# Reading the interface of a minibinder against NADPH-dependent 7-cyano-7-deazaguanine reductase

The starting design was a 78-residue minibinder that laid its strands alongside those of its target, NADPH-dependent 7-cyano-7-deazaguanine reductase from Pseudomonadota. Every structure and every effect on binding below was computed, not measured at the bench.

Target sequence: MTYLVRFVSPEFTSLCPVTNQPDFAHLVIDYVPGDTIVESKSLKLFLGSFRNHNGFHEDVTVGIGVRLFEEMRPQWLRIGGYWYPRGGIPIDVFWQSSAPPEGLWLPDQGVPSYRGRG

Starting binder: VSLRDVPIEIEHDPALDTSRVSVDDDGMPIHVYFNSSKIPLPPVLAFLAALLGLDDEDEEPEPGELRIVENPLAALQR

Modelled complex:
Amino acid sequence: MTYLVRFVSPEFTSLCPVTNQPDFAHLVIDYVPGDTIVESKSLKLFLGSFRNHNGFHEDVTVGIGVRLFEEMRPQWLRIGGYWYPRGGIPIDVFWQSSAPPEGLWLPDQGVPSYRGRG
Amino acid sequence: VSLRDVPIEIEHDPALDTSRVSVDDDGMPIHVYFNSSKIPLPPVLAFLAALLGLDDEDEEPEPGELRIVENPLAALQR
Repeated sequence: MTYLVRFVSPEFTSLCPVTNQPDFAHLVIDYVPGDTIVESKSLKLFLGSFRNHNGFHEDVTVGIGVRLFEEMRPQWLRIGGYWYPRGGIPIDVFWQSSAPPEGLWLPDQGVPSYRGRG
Repeated sequence: VSLRDVPIEIEHDPALDTSRVSVDDDGMPIHVYFNSSKIPLPPVLAFLAALLGLDDEDEEPEPGELRIVENPLAALQR
């Protein structure tokens, strides 16, 4: 248990359930594989299917993480959703299946929190 | 069907004894981080080929279907 897989979706898109306007996020999915893995082409299509999905940022991010955890049954999974503001406050959403495995070095997801003057 | 046709970046950090193999799957960056003193590169490349589905060129996933495949590295944890 000495390796980590990272998928990055830099242009993830879903719809705001209130305004029906597109929301954009940078998603980072980290996991420590178990006996099975997800094929990347199918993951890309799955993430792309959210383009017409209405959902709040927290629900979309956590829902993707939970779905992947249920399907792959990895030893551990973490998802970070870094949502771009539409003139408001940026929202970062994180979910993980558990505390990280012992001895796992976790690379930073590389997306700094937005702290601009607004 | 071969990784030879896929641009691969390999980066090694000797201070952390960690290597990263990276590909861009048509706009989706994928990284595999591993301890290079414990896992040799050829099994990592086989894992990446399985992850990318390079042996199934004619088989497309159904929309909304997550295609789950066997992990070629599962035995290396021993």

The binder's third strand paired with the target backbone at Leu4, Arg6 and Val8. Its fourth strand and flanking loops followed target Asp35, Ile37 and Glu39. Binder Met28 and Leu51 covered target Phe7, binder Leu66 sat between target helices, and binder Asp25 formed a salt bridge with target Lys44.

Each variant added binder mutations to the incumbent, the best design so far, and was compared with it.

## 1. D25K+G64N+L66F+E70D

D25K+G64N+L66F+E70D scored about level with the starting design, which stayed the incumbent. Binder Phe66 kept most of leucine's neighbours, losing target Leu43. Binder Lys25 gave up the hydrogen bond to target Ser40 and the salt bridge to Lys44, although a new backbone hydrogen bond from binder Asp26 to that lysine may have compensated.

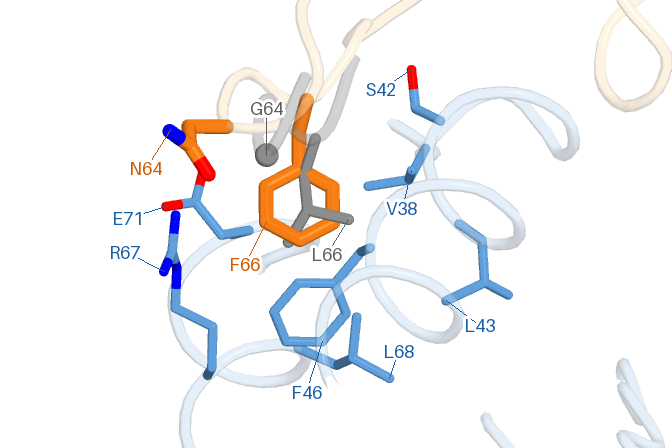
L66F and G64N near target Phe46, Arg67 and Leu68, with old side chains gray, new ones orange and target residues blue. Here and below, any dashes link polar atoms that lie close in one sampled model; some don't hold up in repeat predictions, and the text doesn't count them.

## 2. P29V+F47V+L66T+R67F

P29V+F47V+L66T+R67F left the modelled interface about as good as before and was not kept. The smaller binder Val47 retained only target Tyr3, and binder Thr66 only target Phe46. Binder Phe67 lost the salt bridge to target Glu39 but preserved the backbone pairing. Intact strand pairing may explain this tolerance.

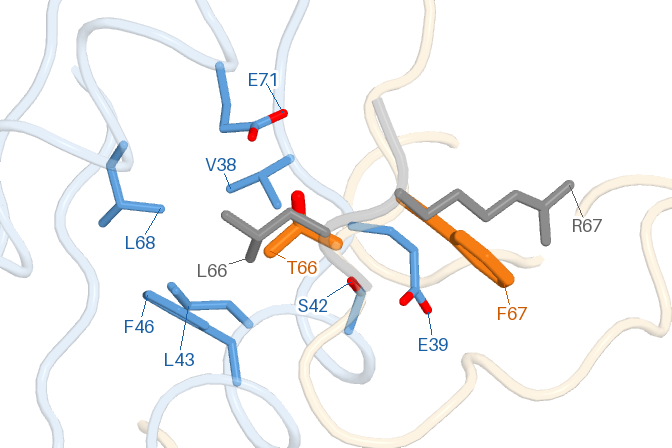
L66T and R67F beside target Glu39, Ser42 and Phe46.

## 3. Y33F+N35F+L51V+E60P

With Y33F+N35F+L51V+E60P the modelled interface improved, giving a new incumbent. Binder Asn35 had only grazed target Thr2, whereas phenylalanine lay against Thr2, Tyr3, Leu4, Leu104 and Trp105. Covering this largely hydrophobic patch plausibly helped, though no mutation was isolated. Meanwhile, binder Phe33 lost target Trp105, binder Val51 lost target Ile37, and E60P removed a salt bridge to target Lys41.

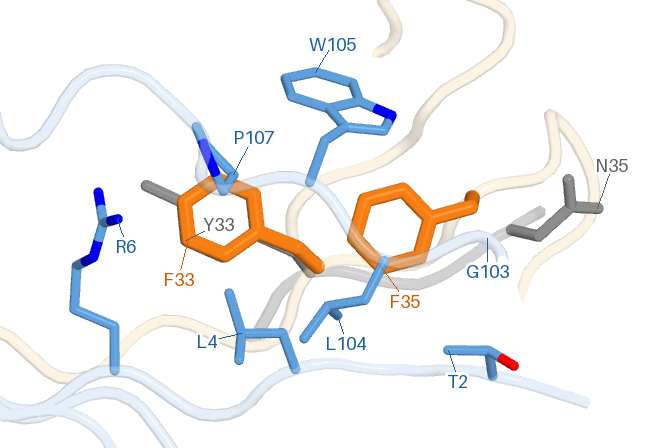
Y33F and N35F with target Leu4, Leu104, Trp105 and Pro107.

## 4. M28V+F34T

M28V+F34T scored far below the incumbent. Binder Met28 had reached target Phe7, Ser40, Leu43 and Lys44, but the shorter valine merely brushed Pro10. Binder Thr34 traded phenylalanine's contacts with target Met1 and Tyr3 for Trp105 and backbone pairing with Leu4. Either loss of hydrophobic bulk could have been responsible.

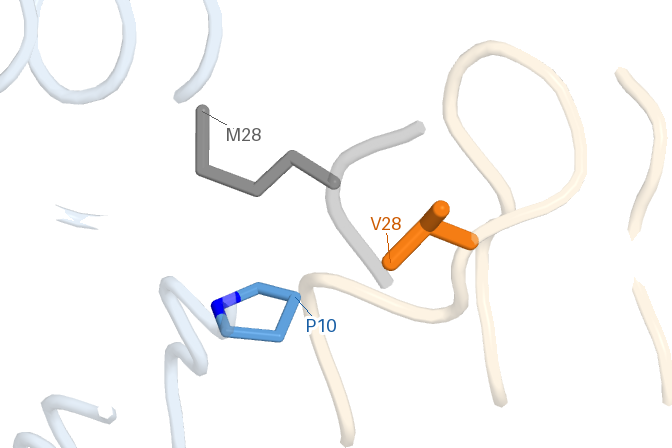
M28V near target Pro10, with the old binder overlaid on the new pose.

## 5. D26E+G27Y+R67I+L76E

D26E+G27Y+R67I+L76E was a much poorer predicted binder. Binder Ile67 lost the salt bridge to target Glu39, a loss variant 2 had tolerated. Binder Glu76 lost backbone pairing with target Met1, while binder Glu26 and Tyr27 hardly engaged target Lys44. Replacing a loop glycine may also have strained the backbone.

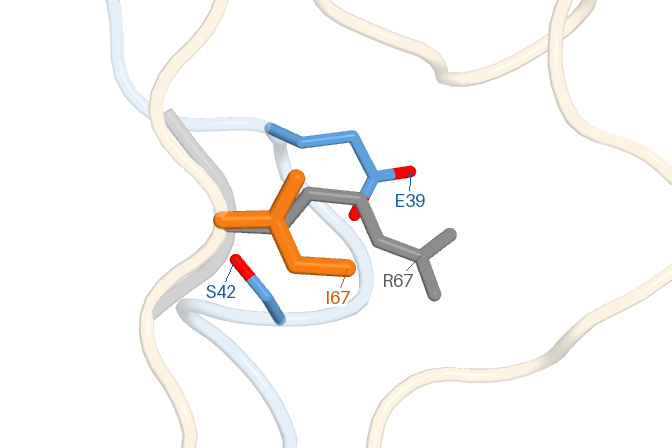
R67I beside target Glu39 and Ser42.

## 6. V32A+F33L+F35W+R67T

The modelled interface deteriorated with V32A+F33L+F35W+R67T. Binder Trp35 kept phenylalanine's partners and added backbone pairing with target Thr2. However, binder Leu33 no longer covered target Leu4 and Arg6 as the aromatic ring had, and binder Thr67 could not form the salt bridge to target Glu39. Those losses perhaps outweighed the gain.

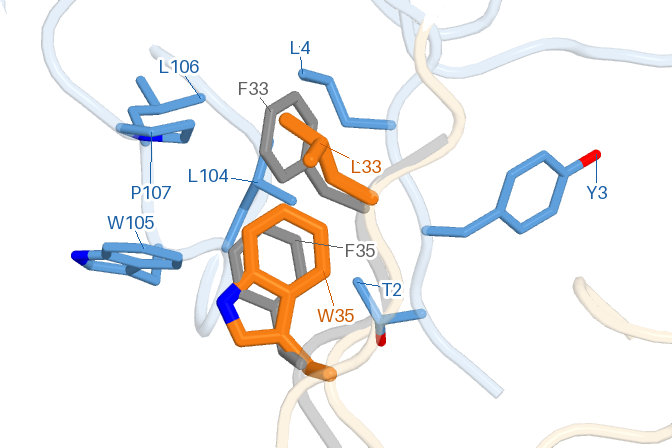
F35W and F33L among target Thr2, Leu4, Trp105 and Pro107.

## 7. F34Y+K38Q+F47K+E65L

F34Y+K38Q+F47K+E65L fell far below the incumbent. Binder Lys47 abandoned target Val5 and Ile37, a hydrophobic surface ill suited to a charge. Binder Tyr34 faced target Leu4 and Arg6 instead of Met1 and Tyr3. The whole pose shifted and binder Met28 left target Phe7, so the damage probably extended beyond the mutated sites.

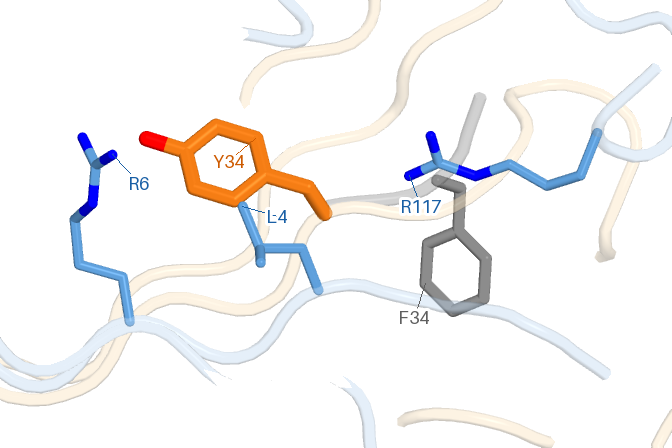
F34Y near target Leu4 and Arg6, with the old binder overlaid on the new pose.

## 8. F34Y+G64K+V69A+A74Q

F34Y+G64K+V69A+A74Q made the modelled interface deteriorate sharply. Binder Tyr34 again left target Met1 and Tyr3 and paired with Leu4, while binder Ile30 paired with target Val8, suggesting that the strand had slipped by a residue. Binder Ala69 kept its backbone pairing with target Ile37 but lost valine's side-chain contact.

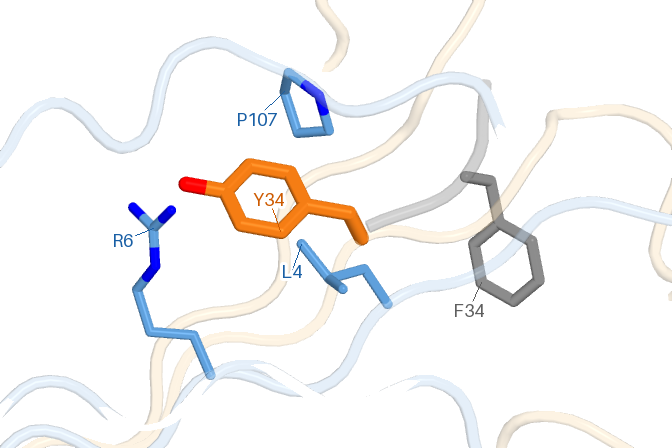
F34Y by target Leu4 and Pro107, with the old binder superimposed on the new pose.

## 9. L66M+V69I+L76Q+Q77H

L66M+V69I+L76Q+Q77H gave a poorer predicted binder. Binder Met66 lost only target Leu43, and binder Ile69 behaved like valine. More changed in the binder's last helix, a plausible source of the decline: Gln76 lost backbone pairing with target Met1, and His77 lost glutamine's hold on target Tyr3 and Gln75.

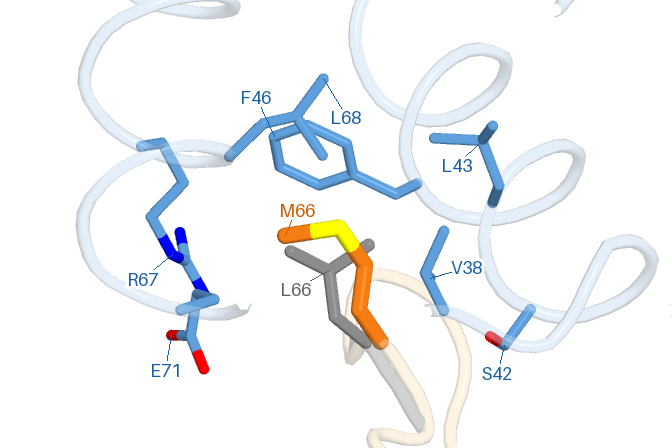
L66M amid target Val38, Leu43, Phe46 and Leu68.

## 10. D26A+G27A+H31L+V51I

Predicted binding was much poorer with D26A+G27A+H31L+V51I. Binder Ile51 gained contact with target Ile37, but binder Leu31 lost backbone pairing with target Arg6 and met Phe7 instead. Binder Asp25 also let go of target Ser40 and Lys44. A disturbed third strand and preceding turn seemed the likeliest cause.

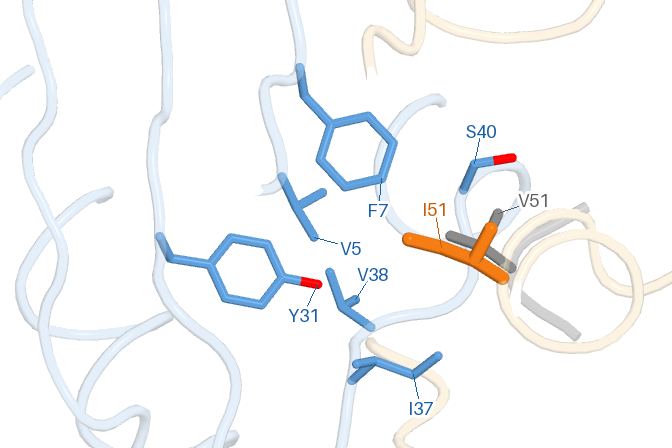
V51I with target Phe7, Ile37 and Ser40.

## 11. T18R+P29E+I30V+N71S

T18R+P29E+I30V+N71S roughly tied with the incumbent and was not adopted. Binder Arg18, Glu29 and Val30 maintained contact with target Trp105, Val8 and Phe7, respectively. Binder Ser71 covered less surface than asparagine but remained hydrogen-bonded to target Tyr3 and the Asp35 backbone, which may have sufficed.

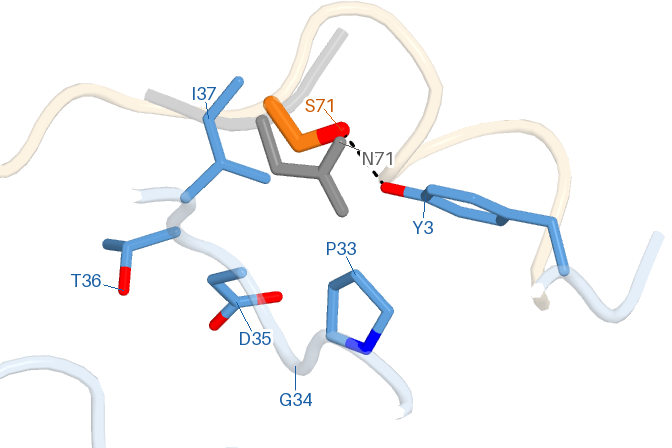
N71S beside target Tyr3, Gly34 and Asp35.

## 12. I30N+F33M+E65L+L66M

Under I30N+F33M+E65L+L66M, the modelled interface deteriorated greatly. Binder Met33 touched target Val5, losing both the Leu4 backbone pairing and the ring's contacts with Leu4, Arg6 and Pro107. Binder Asn30 now paired with target Val8, again suggesting a slipped strand. Binder Met66 also lost target Leu43 and Arg67.

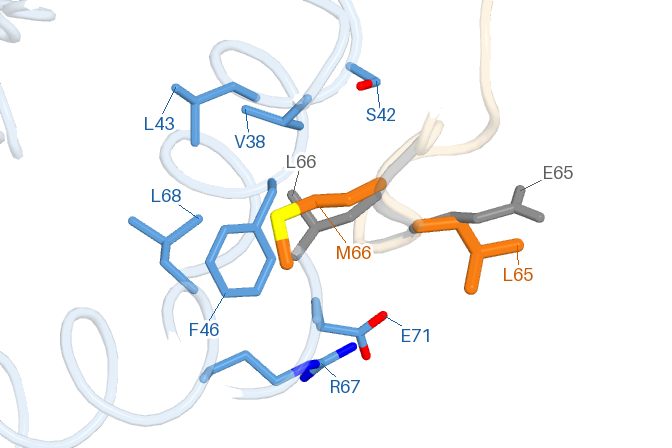
L66M and E65L near target Ser42, Phe46 and Leu68.

## 13. F35Q+N71S

F35Q+N71S scored above the incumbent and replaced it. Binder Gln35 gave up target Tyr3 and Leu4 but still lay against Thr2, Leu104 and Trp105. It added backbone pairing with target Thr2, and its amide hydrogen-bonded to the backbone of target Gly103 and Trp105. Binder Ser71 behaved as in the neutral variant 11, making glutamine the likelier, though unproven, contributor.

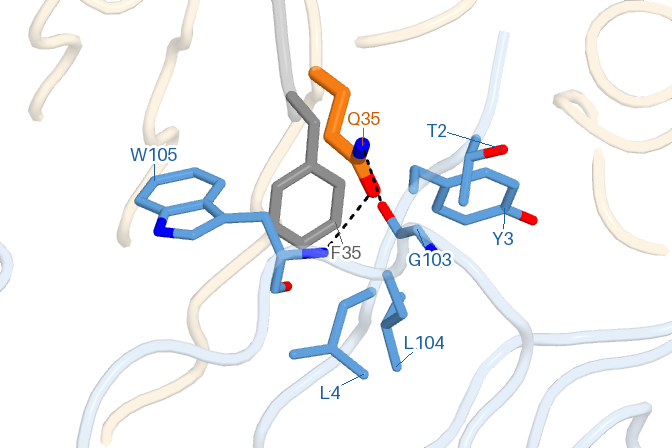
F35Q with target Thr2, Gly103, Leu104 and Trp105.

## 14. R20Q+I39K+G53E+L73K

R20Q+I39K+G53E+L73K scored far below the new incumbent. Binder Glu53 brought a negative charge close to target Glu39, probably causing repulsion. Binder Lys39 settled against target Met1 and Tyr3, while binder Phe34 lost both and binder Lys73 lost that tyrosine. Binder position 20 made no lasting contact either way.

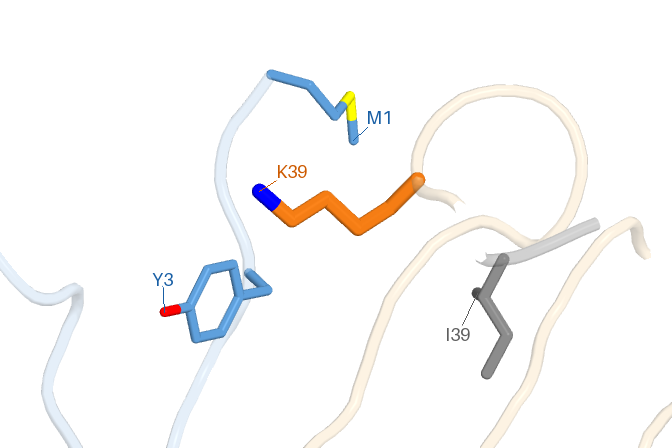
I39K by target Met1 and Tyr3, with the old binder overlaid on the new pose.

## 15. T18R+Q35N

T18R+Q35N was a far poorer predicted binder. Binder Arg18 still contacted target Trp105, as in variant 11, but binder Asn35 kept none of glutamine's contacts. Being a methylene shorter, asparagine probably could not reach the target backbone at Gly103 and Trp105.

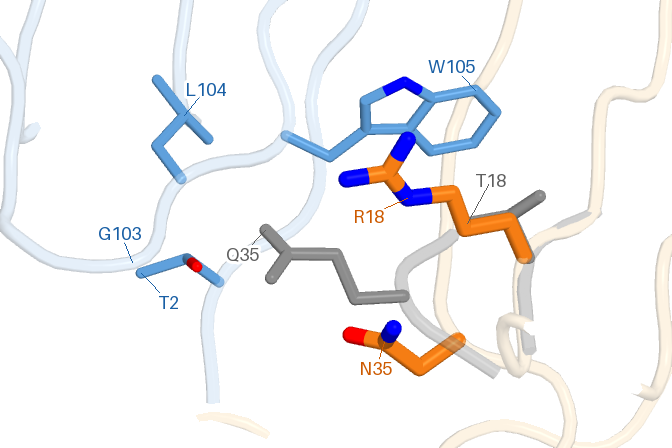
Q35N and T18R near target Thr2, Gly103 and Trp105.

## 16. D25Q+P29E

With D25Q+P29E, the modelled interface deteriorated steeply. Binder Glu29 held target Val8 as proline had. Binder Gln25 kept the hydrogen bond to target Ser40 but lost the salt bridge and backbone hydrogen bond to Lys44, and binder Phe34 left target Met1 and Tyr3. Since earlier backgrounds tolerated variants containing D25K or P29E, the local contacts did not fully explain the drop.

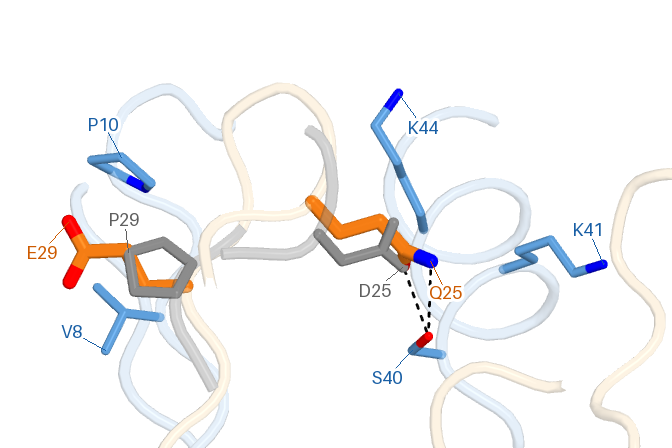
D25Q and P29E with target Val8, Ser40 and Lys44.

## What the predictions favor

The best design was variant 13, carrying Y33F+N35Q+L51V+E60P+N71S relative to the start. It scored far above the starting design, with a confidently predicted interface.

Final binder: VSLRDVPIEIEHDPALDTSRVSVDDDGMPIHVFFQSSKIPLPPVLAFLAAVLGLDDEDEPPEPGELRIVESPLAALQR

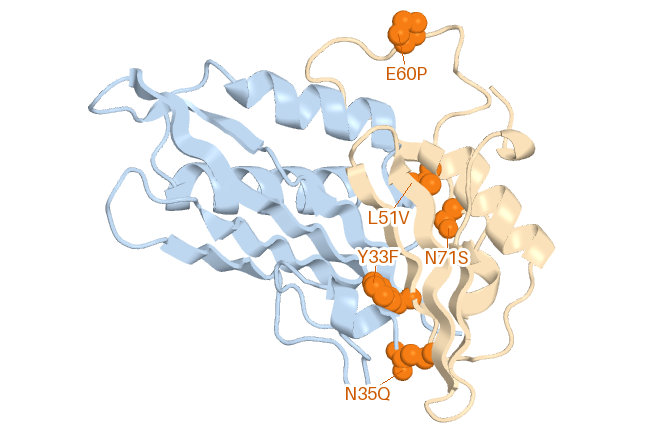
The final complex, with the target pale blue, the binder pale orange and side chains that differ from the start as orange spheres.

The predictions favor a binder that keeps its strands in register: binder positions 29, 31 and 33 against target Val8, Arg6 and Leu4, and binder positions 67, 69 and 71 against target Glu39, Ile37 and Asp35. On the binder, they favor a long hydrophobic residue at 28, an aromatic ring at 33, phenylalanine at 34 and nonpolar residues at 47 and 51. Binder position 35 appears to need reach, preferably with glutamine's amide. Aspartate is the safer choice at binder position 25, while 66 and 71 accepted some variation.

Because mutations came in groups, the warnings are inferences. The predictions argue against shortening binder residues 28 or 35, replacing binder Phe34, putting charge against target Val5 and Ile37, adding an acid beside target Glu39, or loosening the hold on target Met1 and Tyr3.